A binder for this site has to solve a mixed chemical problem. The surface, on the FDX-ACB domain of the phenylalanine--tRNA ligase beta subunit from Bifidobacterium longum, sets aromatic rings among charged and polar groups. Covering a ring is generally rewarding, but covering a charge strips away water that the binder must replace with suitable partners.

The target sequence is: STFPPVKQDLAFTVDETVTAGQLENVIRKAAGANLESIELFDVFTGEQVGEGKKSLAYAVVFRSPSKTLSAEDSDAIRKAIVAEAAEIGAQLR

The starting binder is a nanobody (VHH): EVQLLESGGGEVQPGGSLRLSCAASGFTFSSYYMSWYRQAPGKQREWVSTISDSGSTYYAESVKGRFTISRDNAKNTLYLQMSSLRAEDTAVYYCAKPRVPLGQGSPRGVDYWGQGTLVTVKP

This is the structural model for those sequences.
């Protein structure tokens, strides 16, 4: 694709039993063809996340195969990701 | 350009106190969790304390009750009040801005580091 990318960092609080791969698959499904890349860059446990929970942080790159993504388009993709993640108990931080 | 400039380090006797400051610029300081880390010679950089955008505080077990993190959003400044200092507190102390506003507390989640300020507690 020759269209510009949109880069975002997304962090979620999940139950400790949710794997990074599981949440990654949810993100890929929700973003569909617009997801160019996803990389887990941080896993965190500690008092601020809560007992039995962890934070998973991903660097995502969105790029449309057919157009330049607007701010509105990017917001819709993020909202779709949040909605799908919520179904496995992942809450956007 | 994001900048974090630590100051206030120095040499102190065991049981002494020091106050560290971190002057921040180049981002909306008040919107971010901010953290202190430290690194002793030959060791990995370790988390010390985090303060949320709303003022909630978190501490590594090794410093609880002795260190107090605070912030002044009007001055874009992060503070660490260190009391009851011990030889094992000797380290370079770093101010850290996270990649995501709500912070992670992990070194991998840090966006920018300051240059550090040396704290030496005499044996």

Numbering is sequential along each chain and follows no antibody scheme. Nothing here is measured in a lab: the structures are predicted, and each effect is judged by how a model rates the interface.

At the start, the binder's CDR3 loop makes most of the contacts, including salt bridges from Arg99 to target Asp9 and from Arg108 to target Asp42. Outside that loop, binder Tyr58 and Lys64 meet target Glu47. Each step mutates the best design so far, called the parent.

The first step is Arg99Met + Gly103Glu + Gln104Trp, all in CDR3. Arg99 pairs with target Asp9 and rests on Phe41, Gly103 grazes target Arg93, and Gln104 lies against target Asp42, Phe44 and Ser55, hydrogen bonding to the serine. The variant ranks worse. It cannot be placed reliably, so its contacts are unknown. Losing a salt bridge while adding an acid near an acidic surface is a plausible cause.

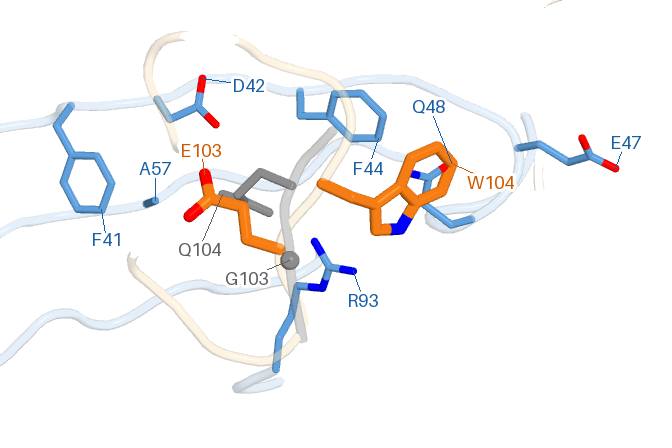
Gln104Trp and Gly103Glu overlaid on the parent's pose, with old side chains in gray, new ones in orange and target residues, including Asp42, Phe44 and Arg93, in blue. The close-ups each come from a single predicted structure, whose polar contacts are dashed; the description keeps to bonds found in a majority of the models.

Tyr58His changes a CDR2 residue that leans on target Glu47 and Gln48. This mutation is computed to be unfavorable. No dependable pose emerges, but the smaller, more polar histidine may cover that patch less well.

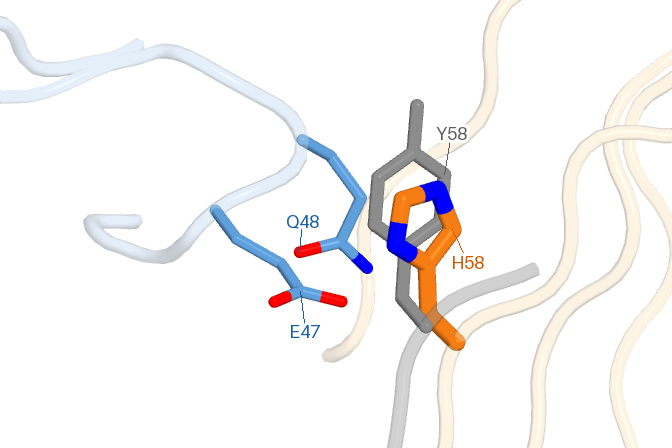
Tyr58His beside target Glu47 and Gln48.

Ser56Asp + Gly103Ala alters a CDR2 serine with no lasting target contact and the glycine that skims target Arg93. The pair ranks far better and becomes the parent. Asp56 still finds no steady partner, while the backbone of Ala103 hydrogen bonds to target Gln48. The pose shifts: binder Tyr33 also bonds to Gln48, Val100 reaches target Phe44, and Pro101 meets target Arg93. Gln104 loses its bond to target Ser55, and Arg108 its packing on target Asp42. Alanine is less flexible than glycine and may steady a useful loop shape, though neither mutation is tested alone.

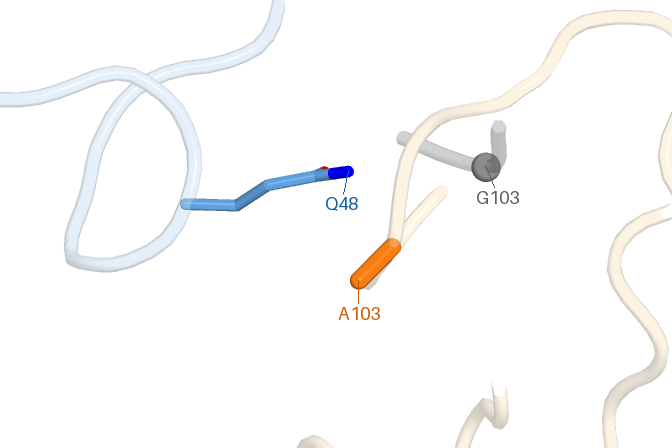
Gly103Ala with target Gln48.

Next comes Ser52Thr + Gln104Phe + Gly105Val. Ser52 in CDR2 has no regular contact, Gln104 now only brushes target Phe44 and Thr45, and Gly105 is at the fringe of target Asp42 and Phe44. The combination is computed to be favorable and is carried forward. Phe104 nestles against target Phe44, Gln48 and Val49, whereas Thr52 and Val105 add no firm contact. In another shift of pose, Tyr33 trades target Gln48 for Arg93, the Leu102 backbone bonds to that arginine, and framework Trp47 settles on Gln48. The packing just gained by Val100 and Pro101 disappears. Burying a ring on a largely nonpolar patch probably helps, but the credit belongs to the set.

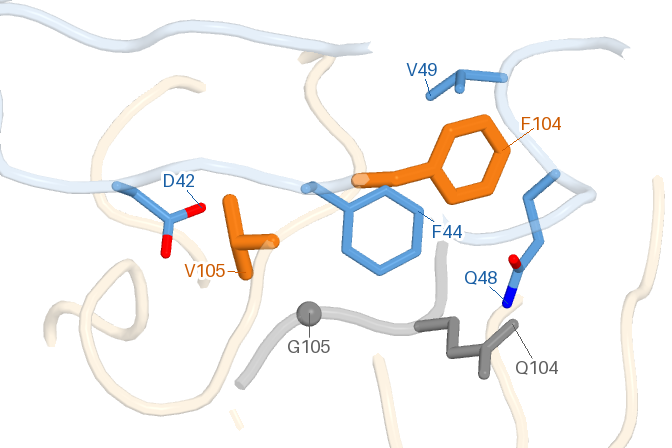
Gln104Phe and Gly105Val near target Asp42, Phe44, Gln48 and Val49, with the old binder overlaid on the new pose.

Leu102Glu + Ser106Asn + Arg108Met stays within CDR3. Leu102 bonds through its backbone to target Arg93, Ser106 holds target Asp42 by both backbone and hydroxyl, and Arg108 lightly touches target Phe41 and Asp42. The result ranks far worse, with no trustworthy pose. Adding an acid and removing a base may make the loop too negative for the target's aspartates.

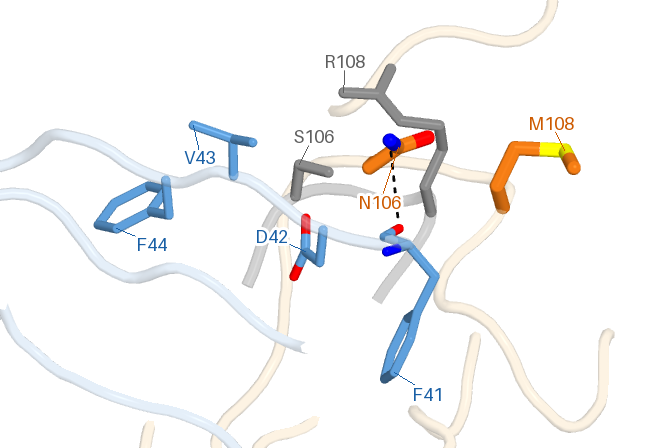
Ser106Asn and Arg108Met along target Phe41 to Phe44.

Tyr33Asp + Ser106Ile + Arg108Met replaces the CDR1 tyrosine bonded to target Arg93, the serine bonded to target Asp42, and the loosely engaged arginine. It is computed to be strongly unfavorable, and the binder's position becomes uncertain. Isoleucine has no hydroxyl and aspartate lacks tyrosine's reach, so hydrogen bonds may fail in separate parts of the site.

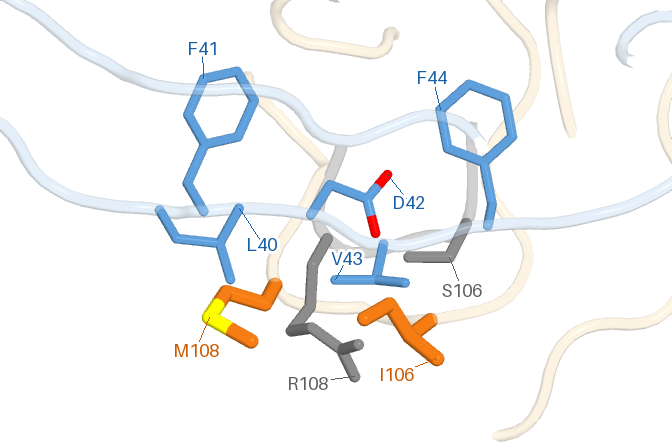
Ser106Ile and Arg108Met beside target Leu40 to Phe44.

In Val100Trp + Phe104Gln + Val105Lys, the outgoing Val100 sits on target Asp9 and Ala11, Phe104 covers target Phe44, Gln48 and Val49, and Val105 hardly reaches target Asp42 and Phe44. This step ranks far worse. The model offers no reliable contacts, but tryptophan could crowd the target strand while glutamine gives up aromatic packing.

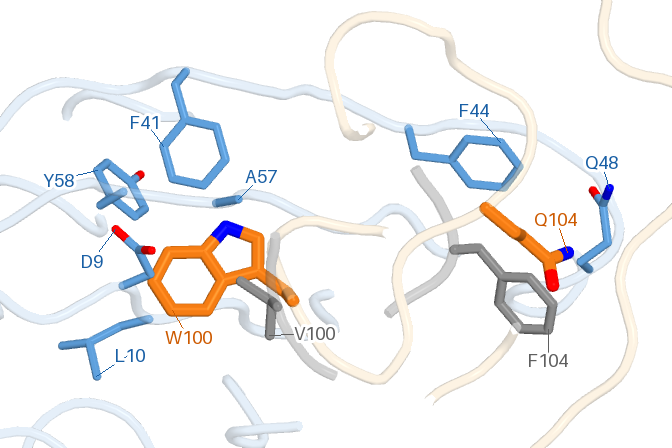
Phe104Gln and Val100Trp superposed on the parent's pose, near target Asp9, Phe41, Phe44 and Gln48.

Ser106Leu changes only the serine that hydrogen bonds to target Asp42. The effect is computed to be highly unfavorable, and no clear pose remains. This single mutation shows that the position matters by itself. Leucine probably puts nonpolar bulk against a carboxylate while taking away its partner.

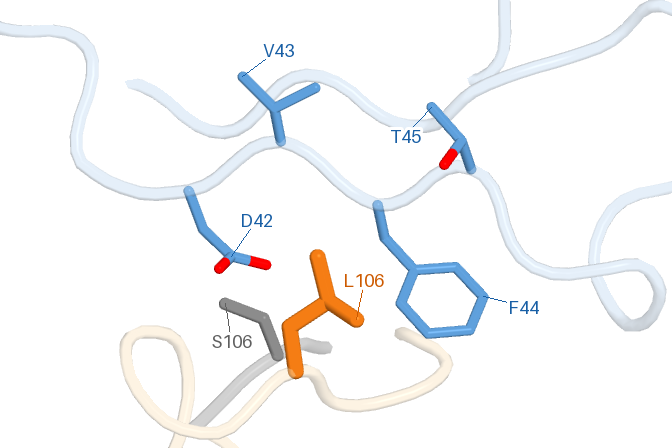
Ser106Leu overlaid on the parent's pose, with target Asp42 to Thr45.

Val100Ile + Leu102Ile + Phe104Gln alters the residues facing target Asp9 and Ala11, Arg93, and the Phe44 patch, respectively. The variant ranks far worse and has no settled placement. Loss of the ring is again a suspect, although isoleucine's branch next to the backbone could also disturb the bond from position 102.

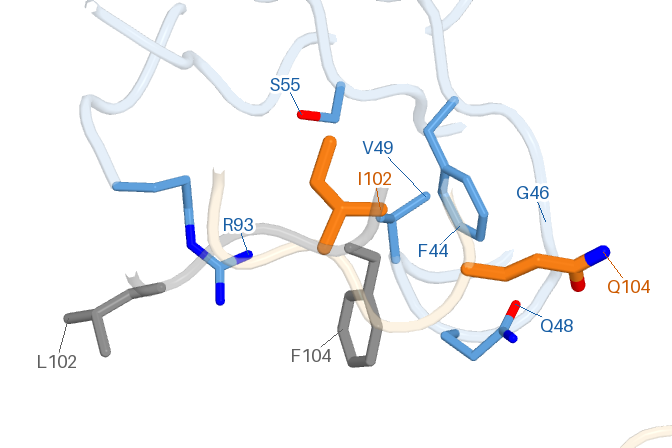
Phe104Gln and Leu102Ile set on the parent's pose, near target Phe44, Gln48, Val49 and Arg93.

Tyr33Trp + Tyr58Thr exchanges the tyrosine bonded to target Arg93 and the one lying on target Gln48. The pair is computed to be strongly unfavorable. Trp33 rests against Arg93 without the hydrogen bond, Thr58 scarcely reaches Gln48, and framework Lys64 loses its salt bridge to target Glu47. Together these losses suggest that contacts outside CDR3 matter too.

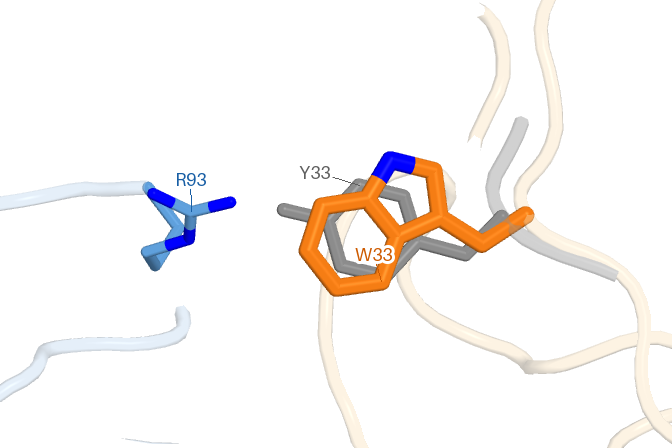
Tyr33Trp next to target Arg93.

Arg99Leu + Leu102Val + Arg108Ser acts on the salt bridge partner of target Asp9, the leucine whose backbone meets target Arg93, and the arginine near target Phe41 and Asp42. It ranks far worse than the parent, leaving no pose firm enough to interpret. Without these arginines, CDR3 presumably loses its electrostatic match to the acidic strands.

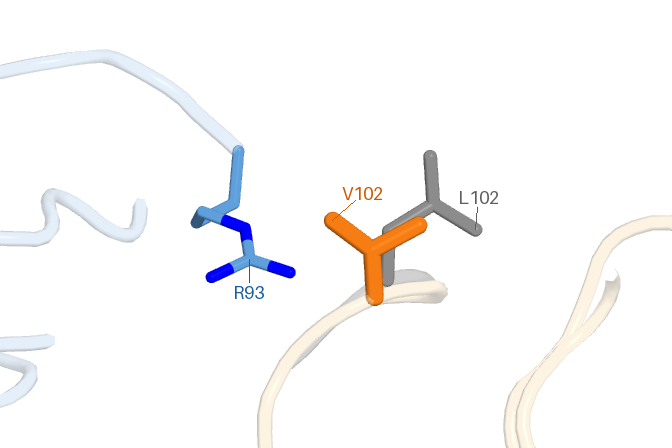
Leu102Val superposed on the parent's pose, with target Arg93.

Val105Arg + Ser106Lys puts positive charges in place of the valine skirting target Asp42 and Phe44 and the serine bonded to Asp42. The computed effect is very unfavorable, and the new contacts are uncertain. Opposite charge alone seems insufficient: a long lysine may be unable to reproduce the close geometry of a hydroxyl.

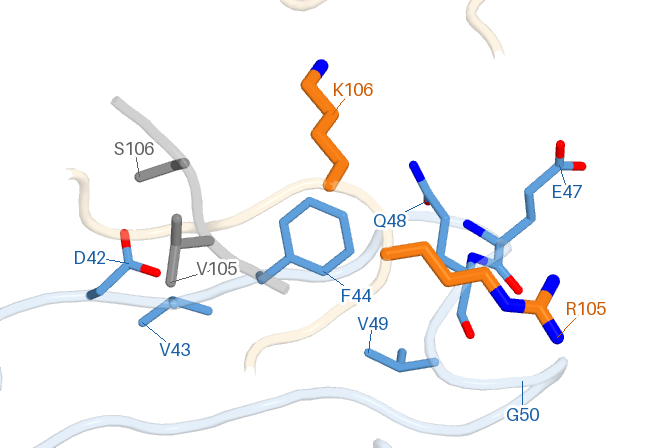
Ser106Lys and Val105Arg overlaid on the parent's pose, near target Asp42, Phe44, Glu47 and Gln48.

Ser106Tyr swaps the small partner of target Asp42 for a ring that also carries a hydroxyl. It ranks far worse, and the model cannot position the binder with confidence. Tyrosine holds its hydroxyl much farther from the backbone, so it likely overshoots the aspartate or crowds the strand.

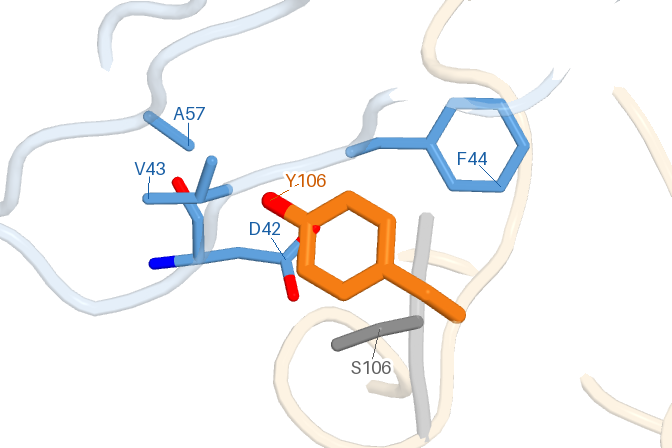
Ser106Tyr set on the parent's pose, with target Asp42, Val43, Phe44 and Ala57.

Tyr58Arg + Gly109Arg replaces the ring on target Gln48 and a CDR3 glycine whose backbone bonds to target Asp42. This step is computed to be strongly unfavorable and yields no credible pose. Lost tyrosine packing or a lack of room at position 109 could each be responsible.

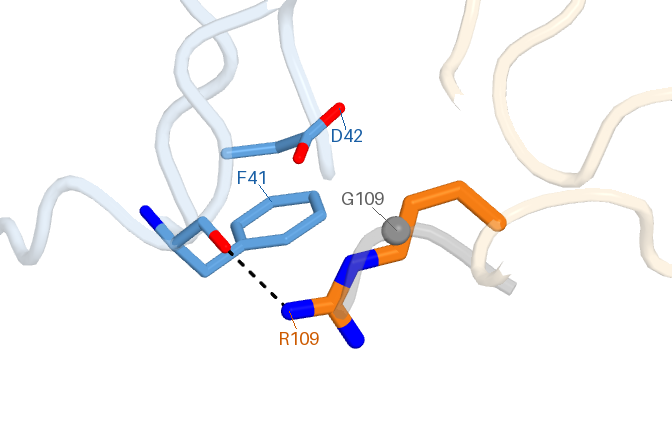
Gly109Arg near target Phe41 and Asp42.

Tyr58Val + Phe104Leu makes aliphatic residues of the rings touching target Gln48, of which Phe104 also covers target Phe44 and Val49. The variant ranks far worse. Its contacts are unresolved, but the result hints that nonpolar character cannot replace a broad, flat ring in at least one of these positions.

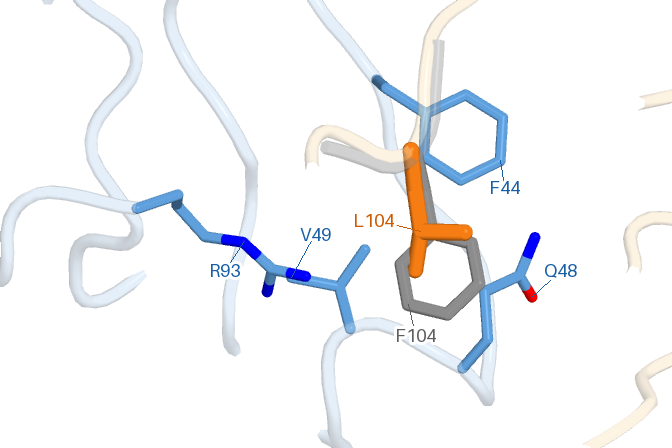
Phe104Leu among target Phe44, Gln48, Val49 and Arg93.

Tyr58Asn + Val100Trp shrinks the side chain on target Gln48 and enlarges the one on target Asp9 and Ala11. The pair is computed to be highly unfavorable, with no dependable placement. Crowding by tryptophan would fit both variants that contain it, but each also removes an aromatic contact elsewhere.

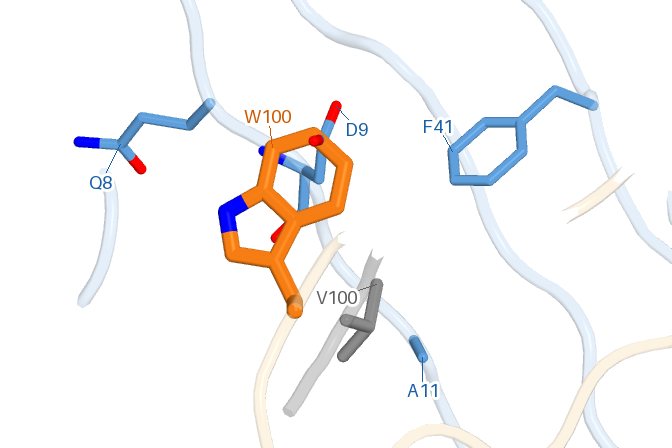
Val100Trp overlaid on the parent's pose, with target Gln8, Asp9, Ala11 and Phe41.

Ser106Thr adds a methyl group to the serine bonded to target Asp42. It ranks better and becomes the parent. Thr106 keeps the backbone and side-chain hydrogen bonds and now also presses against target Asp42 and Phe44, although binder Gly109 loses its backbone bond to Asp42. Of the replacements tried here, only threonine holds a hydroxyl at serine's distance from the backbone, which probably lets it add packing while still satisfying the carboxylate.

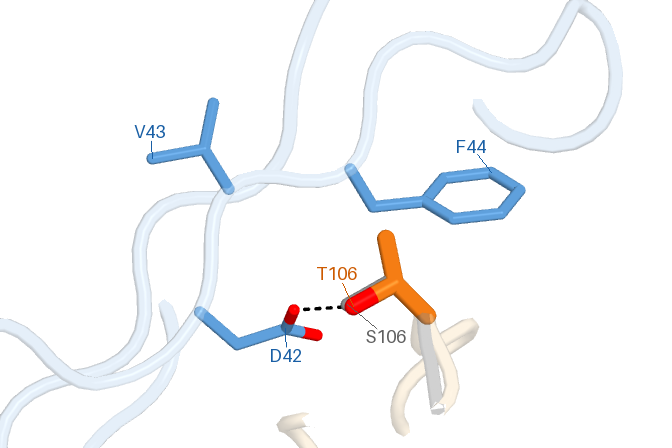
Ser106Thr beside target Asp42, Val43 and Phe44.

Phe104Asp puts an acid in place of the ring on target Phe44, Gln48 and Val49. The mutation is computed to be strongly unfavorable. Asp104 still touches Phe44 and Gln48 and forms a salt bridge with target Arg93, but leaves Val49. Binder Tyr58 gains contact with target Glu47, while Tyr33 loses its bond to Arg93. The new salt bridge apparently cannot repay these losses and the cost of partly burying a charge.

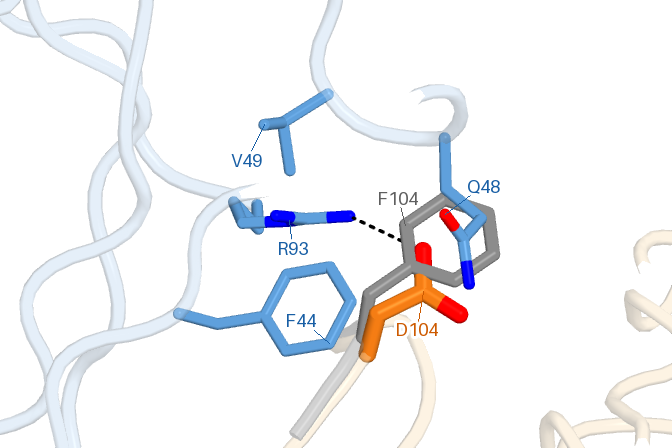
Phe104Asp with target Phe44, Gln48, Val49 and Arg93.

Tyr58Ile + Arg108Tyr changes the tyrosine on target Gln48 and an arginine that, in this parent, hydrogen bonds to the backbone of target Phe41. The pair ranks worse. Ile58 maintains contact with Gln48, but Tyr108 only grazes target Phe41 and Asp42. The missing bond and positive charge may explain the decline, though isoleucine could contribute.

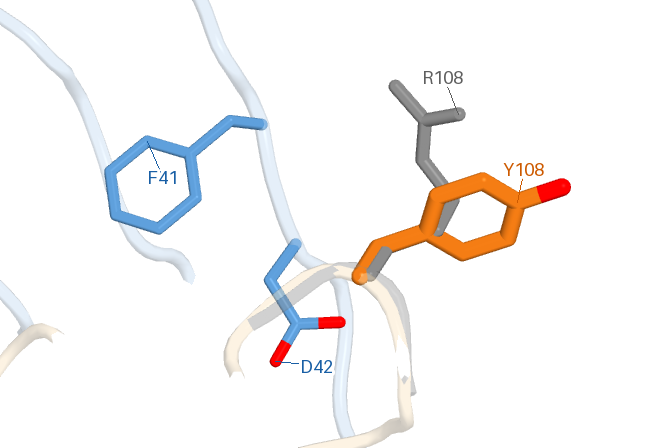
Arg108Tyr near target Phe41 and Asp42.

The best design overall carries Ser52Thr + Ser56Asp + Gly103Ala + Gln104Phe + Gly105Val + Ser106Thr. It ranks far better than the start, and its interface is predicted with confidence.

Its sequence is: EVQLLESGGGEVQPGGSLRLSCAASGFTFSSYYMSWYRQAPGKQREWVSTITDSGDTYYAESVKGRFTISRDNAKNTLYLQMSSLRAEDTAVYYCAKPRVPLAFVTPRGVDYWGQGTLVTVKP

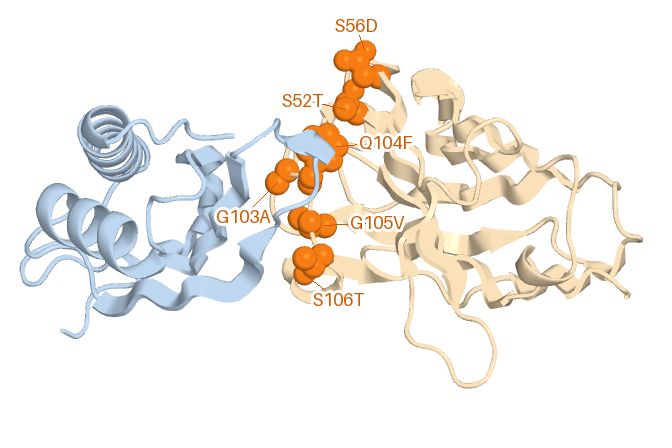
The whole final complex, with the target in pale blue, the binder in pale orange and the side chains that differ from the start as orange spheres.

For this target, the predictions favor a CDR3 with phenylalanine at position 104, over target Phe44, Gln48 and Val49, and a short hydroxyl side chain at 106, against target Asp42, with threonine ahead of serine. Single mutations support both preferences, as well as tyrosine over histidine at binder position 58, which joins Trp47 on target Gln48.

Evidence from combined mutations is less direct. It favors keeping Arg99 against target Asp9 and Phe41, a compact Val100 over target Asp9 and Ala11, and Arg108 at the backbone of target Phe41. It also supports Tyr33 and the Leu102 backbone as partners for target Arg93, and possibly alanine at 103 to steady the loop.

The predictions disfavor bulky side chains at binder position 106 and an acid at 104, along with combinations that enlarge Val100, replace Tyr58 or strip CDR3 of its arginines. Predicted binding here appears to depend on matching side-chain size and reach as well as charge.